Side-chain choices in a minibinder for a Bdellovibrio glyoxalase superfamily protein

This site poses a problem of mixed chemistry. Its helices, strands and loops place aromatic rings close to charged groups, so a binder must cover greasy surface without leaving polar atoms stranded. The target is a glyoxalase superfamily protein from Bdellovibrio, possibly a single domain of it, and the binder has 64 residues.

Target sequence: MTRSRIESLKTRAKLLQKSKAKNGEQIQLKDALNKIANLSGFENWRELKHTLEVNDLLINPRGRGPQTLPWFKSYAEALAFRDESNGILVPYQKDFFVADEDYLKALNLDAQDPDLLKVGRNWAEPKDKAAWERLLQRMTKES

Starting binder: QNYAGRRFVPSELVDELFARYGVEDEAELERILRERFGYAAMSAGLFRAFVRRLMRRLRARAAQ

The predicted pose of the binder on its target:
Amino acid sequence: MTRSRIESLKTRAKLLQKSKAKNGEQIQLKDALNKIANLSGFENWRELKHTLEVNDLLINPRGRGPQTLPWFKSYAEALAFRDESNGILVPYQKDFFVADEDYLKALNLDAQDPDLLKVGRNWAEPKDKAAWERLLQRMTKES
Amino acid sequence: QNYAGRRFVPSELVDELFARYGVEDEAELERILRERFGYAAMSAGLFRAFVRRLMRRLRARAAQ
């Protein structure tokens, strides 16, 4: 359960807050969470949490994971294959996979969704960030 | 749904195919991928493009 990763990071933040208080420095939990996020390479806690939640959605579609889709460690190779296959490039951590319409159905997305057209077939660099956020909201609604 | 520990990267897959199977054509490659590597779930269009790309890599590797 990915709840455990977010809860583990929250526990680290609470421990940091306690450690600071014992050394005479009182900080809010929000500040401790942001510091944990910074140590993990994120600008703030909101961005860290959002990233983790998006990764969960993309790798755990209902009833069908992407483990048998083509995976790439190279962005350039993933892009070349997306172009050749007319697929969708999907990022996950430092890696990429190229997906098909069956993957979209597993995310409970309509292949004709206007926001999919706005975002384009490279989800590592969405053409329209507002459309991308609307797509993400539709994915989470069905979970 | 084991995705994180079992990634198929085309270069790693090409190395295994080259070392173990002696693939000569796309039809044989398709059969091996479905039977030995579990790619049967991929849509037909995506799979065909994947086979073509792998076959090009195998031929390039054999020429080196």
């Amino acid at each position: 359960m990915t709840r455990s990763r977010i809860e583990s990071l929250k526990t680290r933040a609470k421990l940091l807050q306690k450690s600071k208080a014992k050394n005479g420095e009182q900080i809010q939990l929000k500040d401790a969470l942001n510091k944990i996020a910074n140590l993990s390479g994120f600008e703030n806690w909101r961005e860290l949490k959002h990233t983790l939640e998006v990764n969960d959605l993309l790798i755990n579609p209902r009833g069908r994971g992407p483990q048998t889709l083509p995976w790439f460690k190279s962005y350039a190779e993933a892009l070349a294959f997306r172009d050749e296959s007319n697929g969708i490039l999907v990022p996950y951590q430092k890696d990429f996979f190229v997906a098909d319409e069956d993957y979209l159905k597993a995310l409970n997305l309509d292949a004709q969704d206007p926001d999919l057209l706005k975002v384009g077939r490279n989800w590592a660099e969405p053409k329209d960030k507002a459309a991308w956020e609307r797509l993400l909201q539709r994915m989470t609604k069905e979970s | 749904q084991n995705y994180a520990g079992r990634r198929f990267v085309p270069s790693e897959l090409v190395d295994e195919l080259f070392a173990r199977y002696g693939v000569e054509d796309e039809a044989e490659l398709e059969r091996i991928l479905r039977e030995r590597f579990g790619y049967a779930a991929m849509s037909a269009g995506l799979f065909r493009a994947f086979v073509r790309r792998l076959m090009r890599r195998l031929r390039a590797r054999a020429a080196q």

Every structure and outcome here is a computational prediction, untested by experiment. Each mutant is compared with the parent sequence, meaning the best design up to that point. All substitutions are in the binder.

Q: What does V9E do in the loop before helix 1?

A: Predicted affinity is essentially unchanged, and Val9 stays. Valine only grazes target Trp71, whereas glutamate lies against target Lys73 but near the like charge of Glu77. Binder Leu46 gains target Val98, while binder Arg57 loses its salt bridge to Glu77. These changes may cancel.

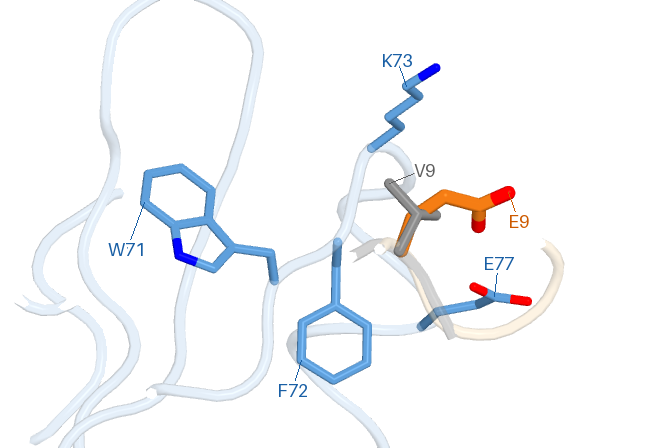
V9E beside target Trp71, Phe72, Lys73 and Glu77, with the old side chain gray, the new one orange and target residues blue. Dashes in these pictures mark polar contacts in a single prediction; the discussion ignores those that don't recur across predictions.

Q: How does S43N fare in the loop before helix 3?

A: The modelled interaction gets weaker. Ser43 fits against target Asp100, hydrogen bonding through both backbone and side chain. Asparagine still touches Asp100 but makes neither bond, perhaps because it is too bulky.

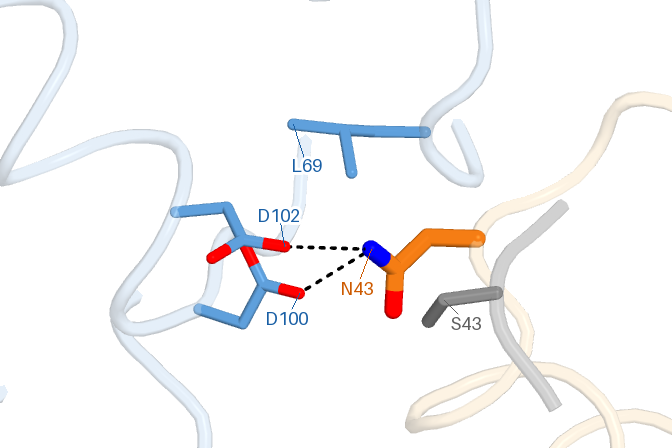
S43N near target Leu69, Asp100 and Asp102, with the old binder overlaid on the new pose.

Q: What about the longer amide, S43Q?

A: This mutant is inferior by the score. It yields no reliable pose, so its contacts are unknown, but an amide evidently does not stand in for serine beside target Asp100.

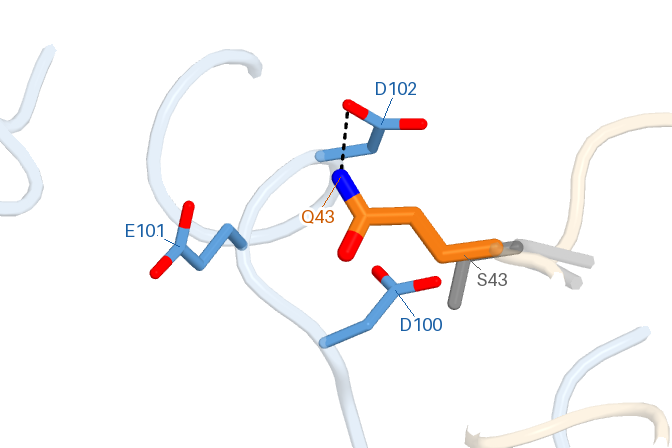
S43Q near target Asp100, Glu101 and Asp102.

Q: What follows from an acid here, S43D?

A: Predicted affinity falls sharply, and the binder cannot be placed with confidence. A carboxylate in place of serine would face target Asp100, plausibly adding repulsion to extra bulk.

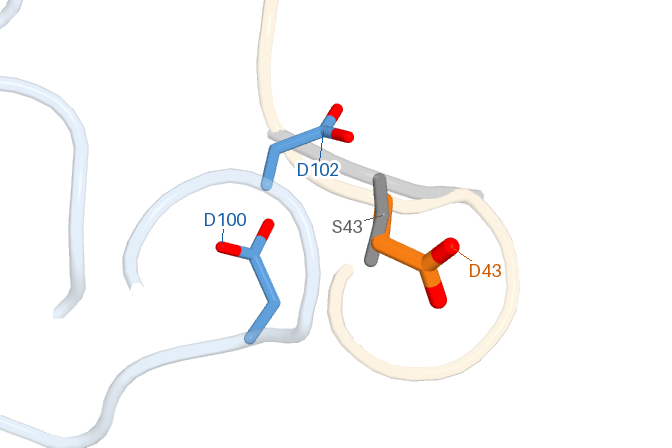
S43D near target Asp100 and Asp102.

Q: And the opposite charge, S43K?

A: It is expected to reduce affinity greatly, again without a dependable pose. Lysine could in principle pair with target Asp100, so the result suggests that fit matters more than charge. Ser43 remains.

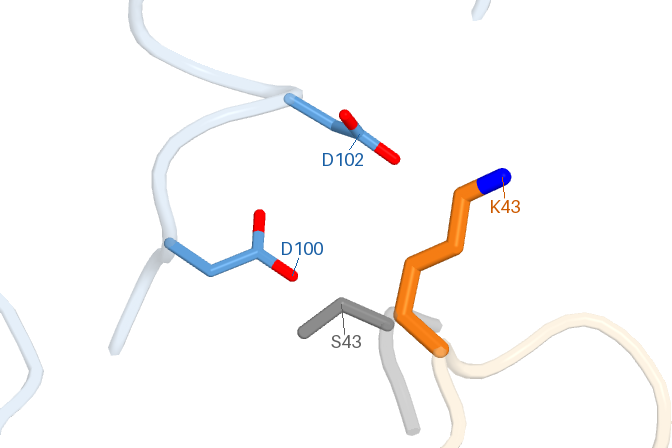
S43K near target Asp100 and Asp102.

Q: What happens with Y3F, in the N-terminal loop?

A: The modelled interaction holds steady, and Tyr3 is kept. Tyrosine only brushes target Gln67, while phenylalanine rests against target Ile59, Gln67 and Trp71. The contacts do not explain why this brings no gain.

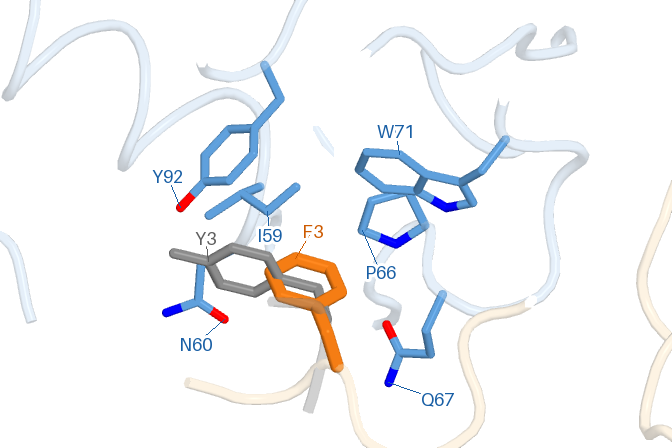
Y3F among target Ile59, Gln67, Trp71 and Tyr92.

Q: How does Q1I/F8L/E12N, spanning the N-terminal loop and helix 1, compare?

A: It is level by the score and is not carried forward. Ile1 reaches target Tyr92, where glutamine had no stable partner. Leu8 loses the backbone hydrogen bond from Phe8 to target Trp71, though binder Val9 now leans on that residue. Asn12 gives up the faint contact of Glu12 with target Lys73. The separate effects cannot be untangled.

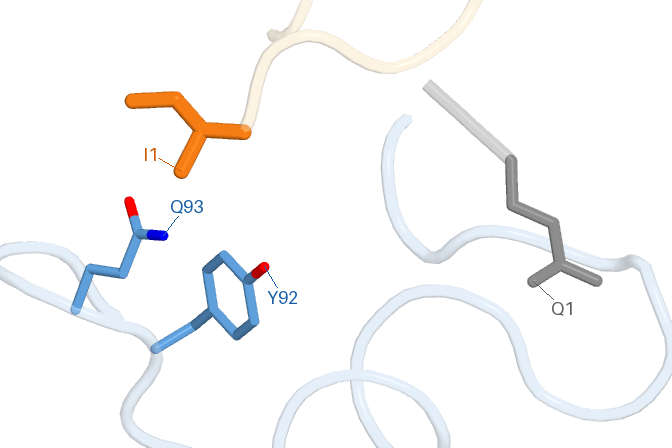
Q1I near target Tyr92 and Gln93, with the old binder overlaid on the new pose.

Q: What is the effect of A49K in helix 3?

A: Predicted affinity falls, so Ala49 stays. Alanine nestles against target Phe81 and Ser85, while lysine keeps only Ser85. A long, charged side chain probably fits poorly where a methyl group meets an aromatic ring.

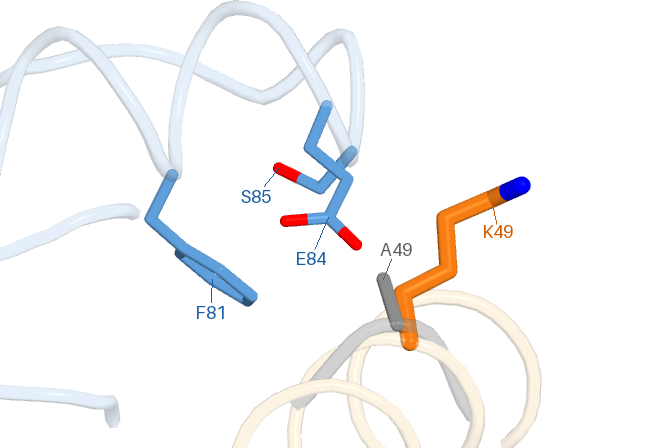
A49K beside target Phe81, Glu84 and Ser85.

Q: What if a side chain is removed altogether, as in S43G?

A: Predicted affinity is about the same, and the parent sequence stands. Glycine loses serine's side-chain contacts with target Asp100 but preserves the backbone hydrogen bond. Since every larger residue tried here is inferior, small size and that backbone bond seem to matter more than the hydroxyl.

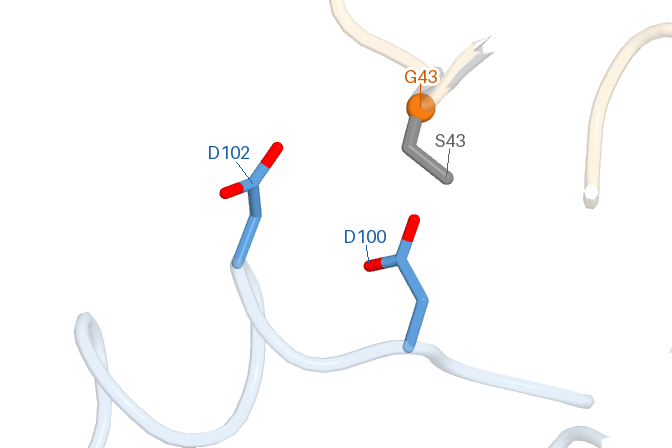
S43G near target Asp100 and Asp102.

Q: How does the N-terminal loop respond to R7N?

A: The modelled interaction gets much weaker, and Arg7 is retained. Arginine lies against target Trp71 and forms a salt bridge with target Asp95. The mutant has no trustworthy pose, but asparagine is probably too short to serve both partners.

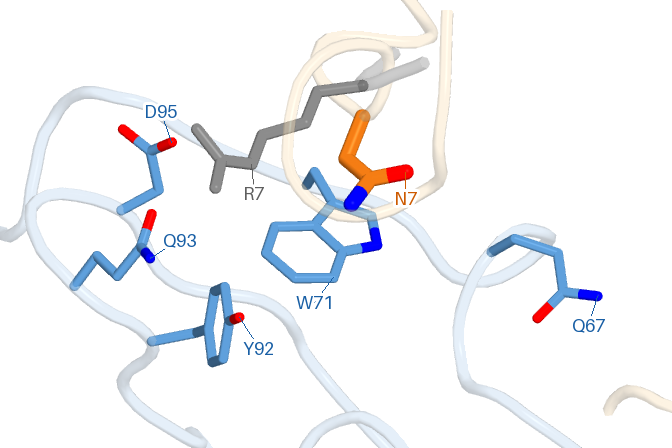
R7N near target Gln67, Trp71, Tyr92 and Asp95.

Q: What comes of A41H, in the loop before helix 3?

A: Predicted affinity rises, and this mutant becomes the parent sequence. Ala41 offers target Arg64 a backbone hydrogen bond, whereas histidine rests against that residue, and binder Arg6 picks up target Gln67. The larger side chain may help by covering more of this target loop.

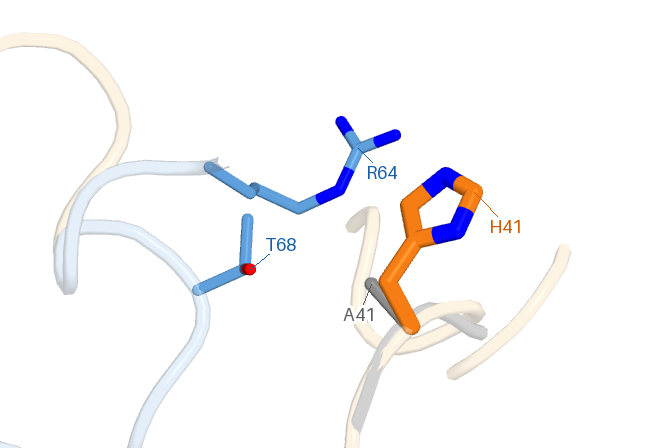
A41H beside target Arg64 and Thr68.

Q: With His41 in place, how does R6Y/F8N/R56N fare?

A: It is far inferior by the score and is discarded. In this parent sequence, loop residue Arg6 touches target Gln67 and Trp71 and pairs with Asp95, while Phe8 contacts target Trp71, Phe72, Lys73 and Asp95. Arg56 in helix 3 pairs with target Glu84. The mutant has no credible pose. Removing two salt bridges and a well-placed ring may explain this, but no single substitution can be blamed.

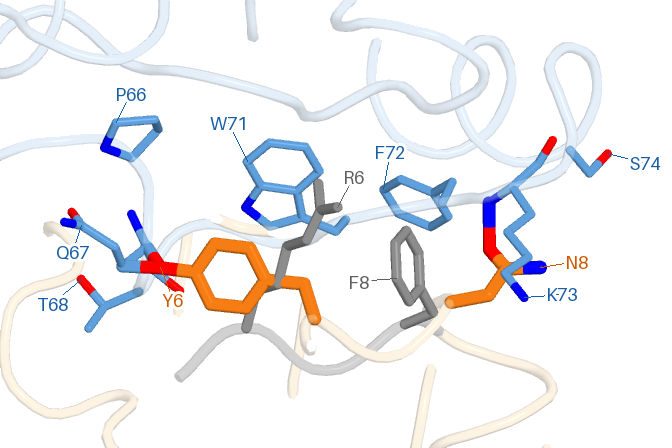
R6Y and F8N near target Gln67, Trp71, Phe72 and Lys73.

Q: What about A4G/R52Y/R53I, in the N-terminal loop and helix 3?

A: The set is expected to reduce affinity severely, and it is dropped. Ala4 and Arg52 only skim target Gln67 and Glu84, respectively, while Arg53 lies against target Phe81 and pairs with Glu84. With an uncertain pose and three simultaneous changes, the cause remains open.

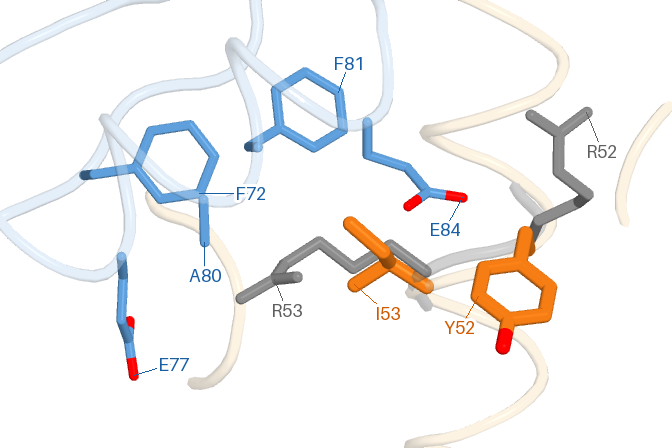
R52Y and R53I near target Phe72, Glu77, Phe81 and Glu84.

Q: What does R53F do on its own in helix 3?

A: The modelled interaction gets stronger, and Phe53 joins the parent sequence. The salt bridge to target Glu84 goes, but the ring keeps target Phe81 and adds Phe72 and Glu77. Aromatic packing appears to be worth more here than an ion pair. The binder's N-terminal segment also rearranges: Arg6 loses its partners, while Arg7, Val9 and Pro10 meet target Trp71, Lys73 and Phe72, respectively.

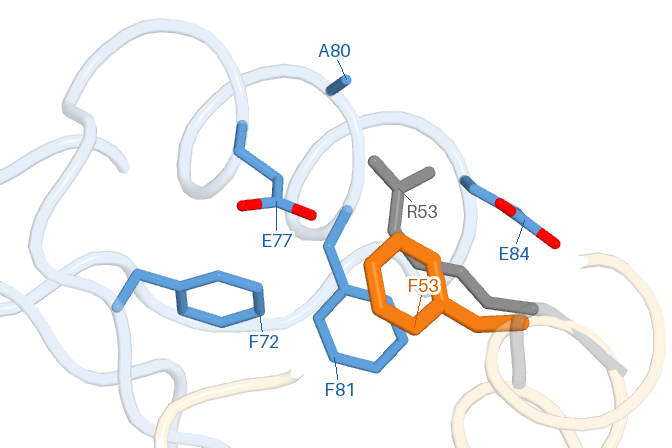
R53F among target Phe72, Glu77, Ala80, Phe81 and Glu84.

Q: How does L46M, also in helix 3, compare?

A: Predicted affinity falls, so Leu46 stays. Both residues touch target Val98, Ala99 and Asp100, but methionine trades Phe81 for Pro70 and Ser85. Binder Val9 also loses target Phe72, and binder Pro10 and Phe53 lose target Glu77. Branched leucine may seat the helix better than flexible methionine does.

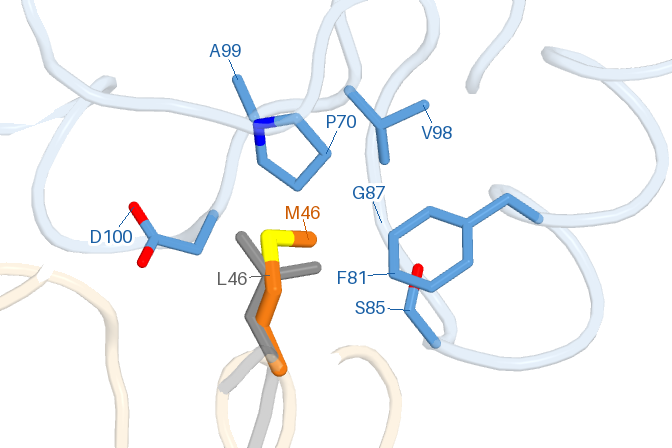
L46M among target Pro70, Phe81, Ser85, Val98, Ala99 and Asp100.

Q: What follows from the loop substitution H41R?

A: The mutant is comparable by the score, and His41 is kept. In this parent's model, histidine only grazes target Asp102, while arginine lies along target Gln67. Such shifting partners suggest a loosely constrained position.

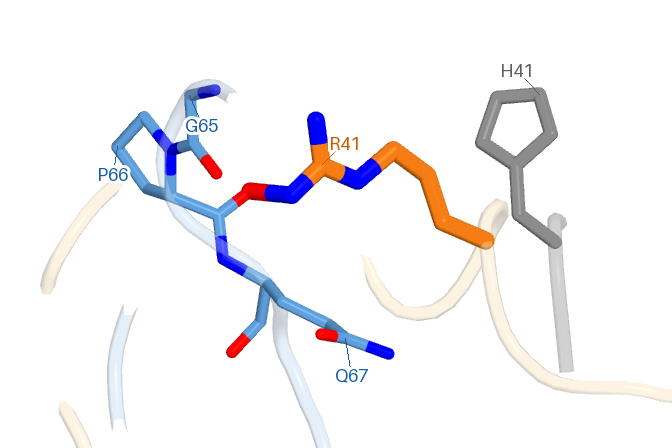
H41R beside target Gly65, Pro66 and Gln67.

Q: How does R7Y/P10Y/Y39F, touching two loops and helix 1, fare?

A: It is expected to enhance affinity and becomes the parent sequence. Tyr7 keeps arginine's contact with target Trp71, adds Gln67 and hydrogen bonds to Asp95. Tyr10 keeps proline's contacts with target Phe72 and Glu77 and adds a backbone hydrogen bond to Trp71, which proline, lacking an amide hydrogen, cannot donate. Phe39 meets target Thr68 just as tyrosine does. Binder Phe53 shifts from target Glu77 to Ala80, and binder Arg57 loses its salt bridge to Glu77. The gain belongs to the three substitutions together.

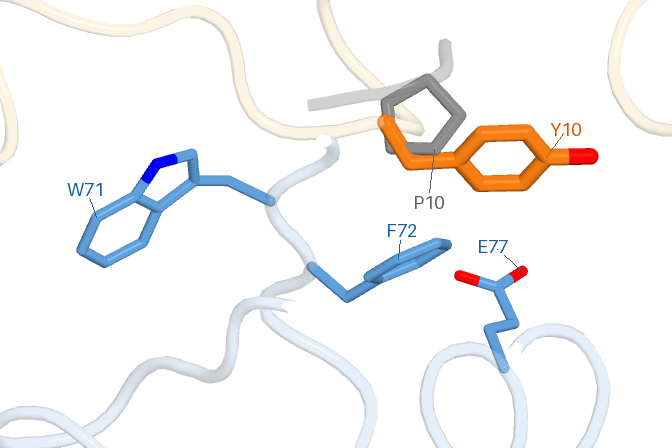
P10Y beside target Trp71, Phe72 and Glu77.

Q: What happens with Y10S in helix 1?

A: The modelled interaction gets weaker, and Tyr10 stays. Serine holds no lasting contact, giving up target Phe72, Glu77 and the backbone bond to Trp71. Binder Tyr7 slips off target Gln67 and Trp71, while binder Arg6 and Phe8 move onto Trp71, and Phe8 onto Phe72. Serine could donate the same backbone bond, so the ring probably holds the segment in position.

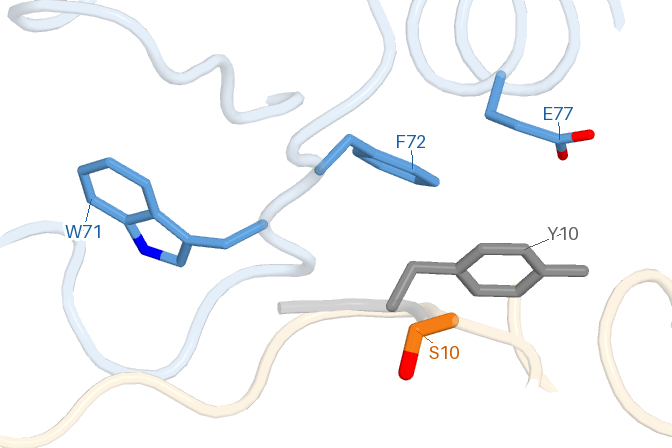
Y10S beside target Trp71, Phe72 and Glu77.

Q: What does the larger ring of H41W do?

A: Predicted affinity hardly moves, and His41 remains. Histidine here touches and hydrogen bonds to target Arg64, whereas tryptophan bonds to it through the backbone and rests on target Thr68. Several large side chains seem to serve about equally.

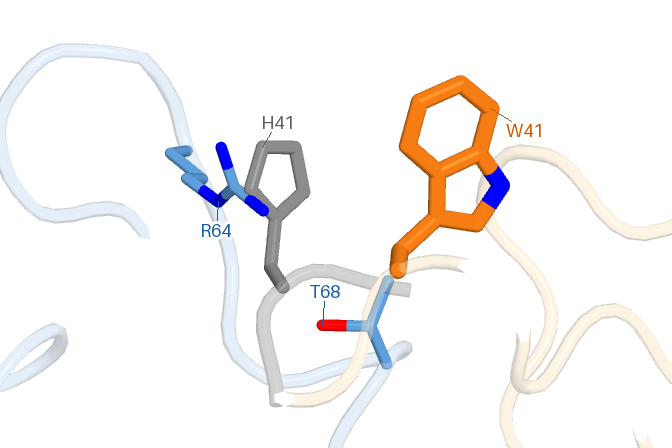
H41W beside target Arg64 and Thr68.

The best design overall carries R7Y/P10Y/Y39F/A41H/R53F. It is far superior to the starting binder by the score, and its interface is predicted with confidence.

Final binder: QNYAGRYFVYSELVDELFARYGVEDEAELERILRERFGFAHMSAGLFRAFVRFLMRRLRARAAQ

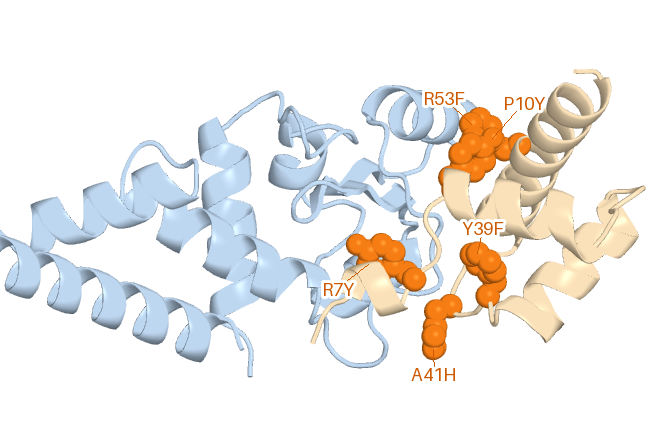
The final complex, with the target pale blue, the binder pale orange and side chains that differ from the start as orange spheres.

The predictions favor a binder that covers the target's aromatic residues from two directions. From helix 3, Leu46, Ala49, Phe50 and Phe53 surround target Phe81, with leucine preferred to methionine at 46, alanine to lysine at 49 and phenylalanine to arginine at 53. From the N-terminal segment, Tyr7, Val9 and Tyr10 cover target Trp71 and Phe72. Position 7 appears to need a large side chain with a polar tip for target Asp95, and position 10 does well with a ring and a backbone bond to Trp71.

Between these regions, binder Phe39 and Met42 lie along target Thr68, Leu69 and Pro70, and position 41 accepts histidine, arginine or tryptophan. Position 43 is best kept as serine or glycine, with its backbone bonded to target Asp100. Binder Arg56 supplies the remaining salt bridge, to target Glu84, though it is never tested alone. The models argue against anything larger than serine at 43, especially a charged residue, against asparagine at 7 or serine at 10, and against substitutions at 46 or 49 that give up target Phe81.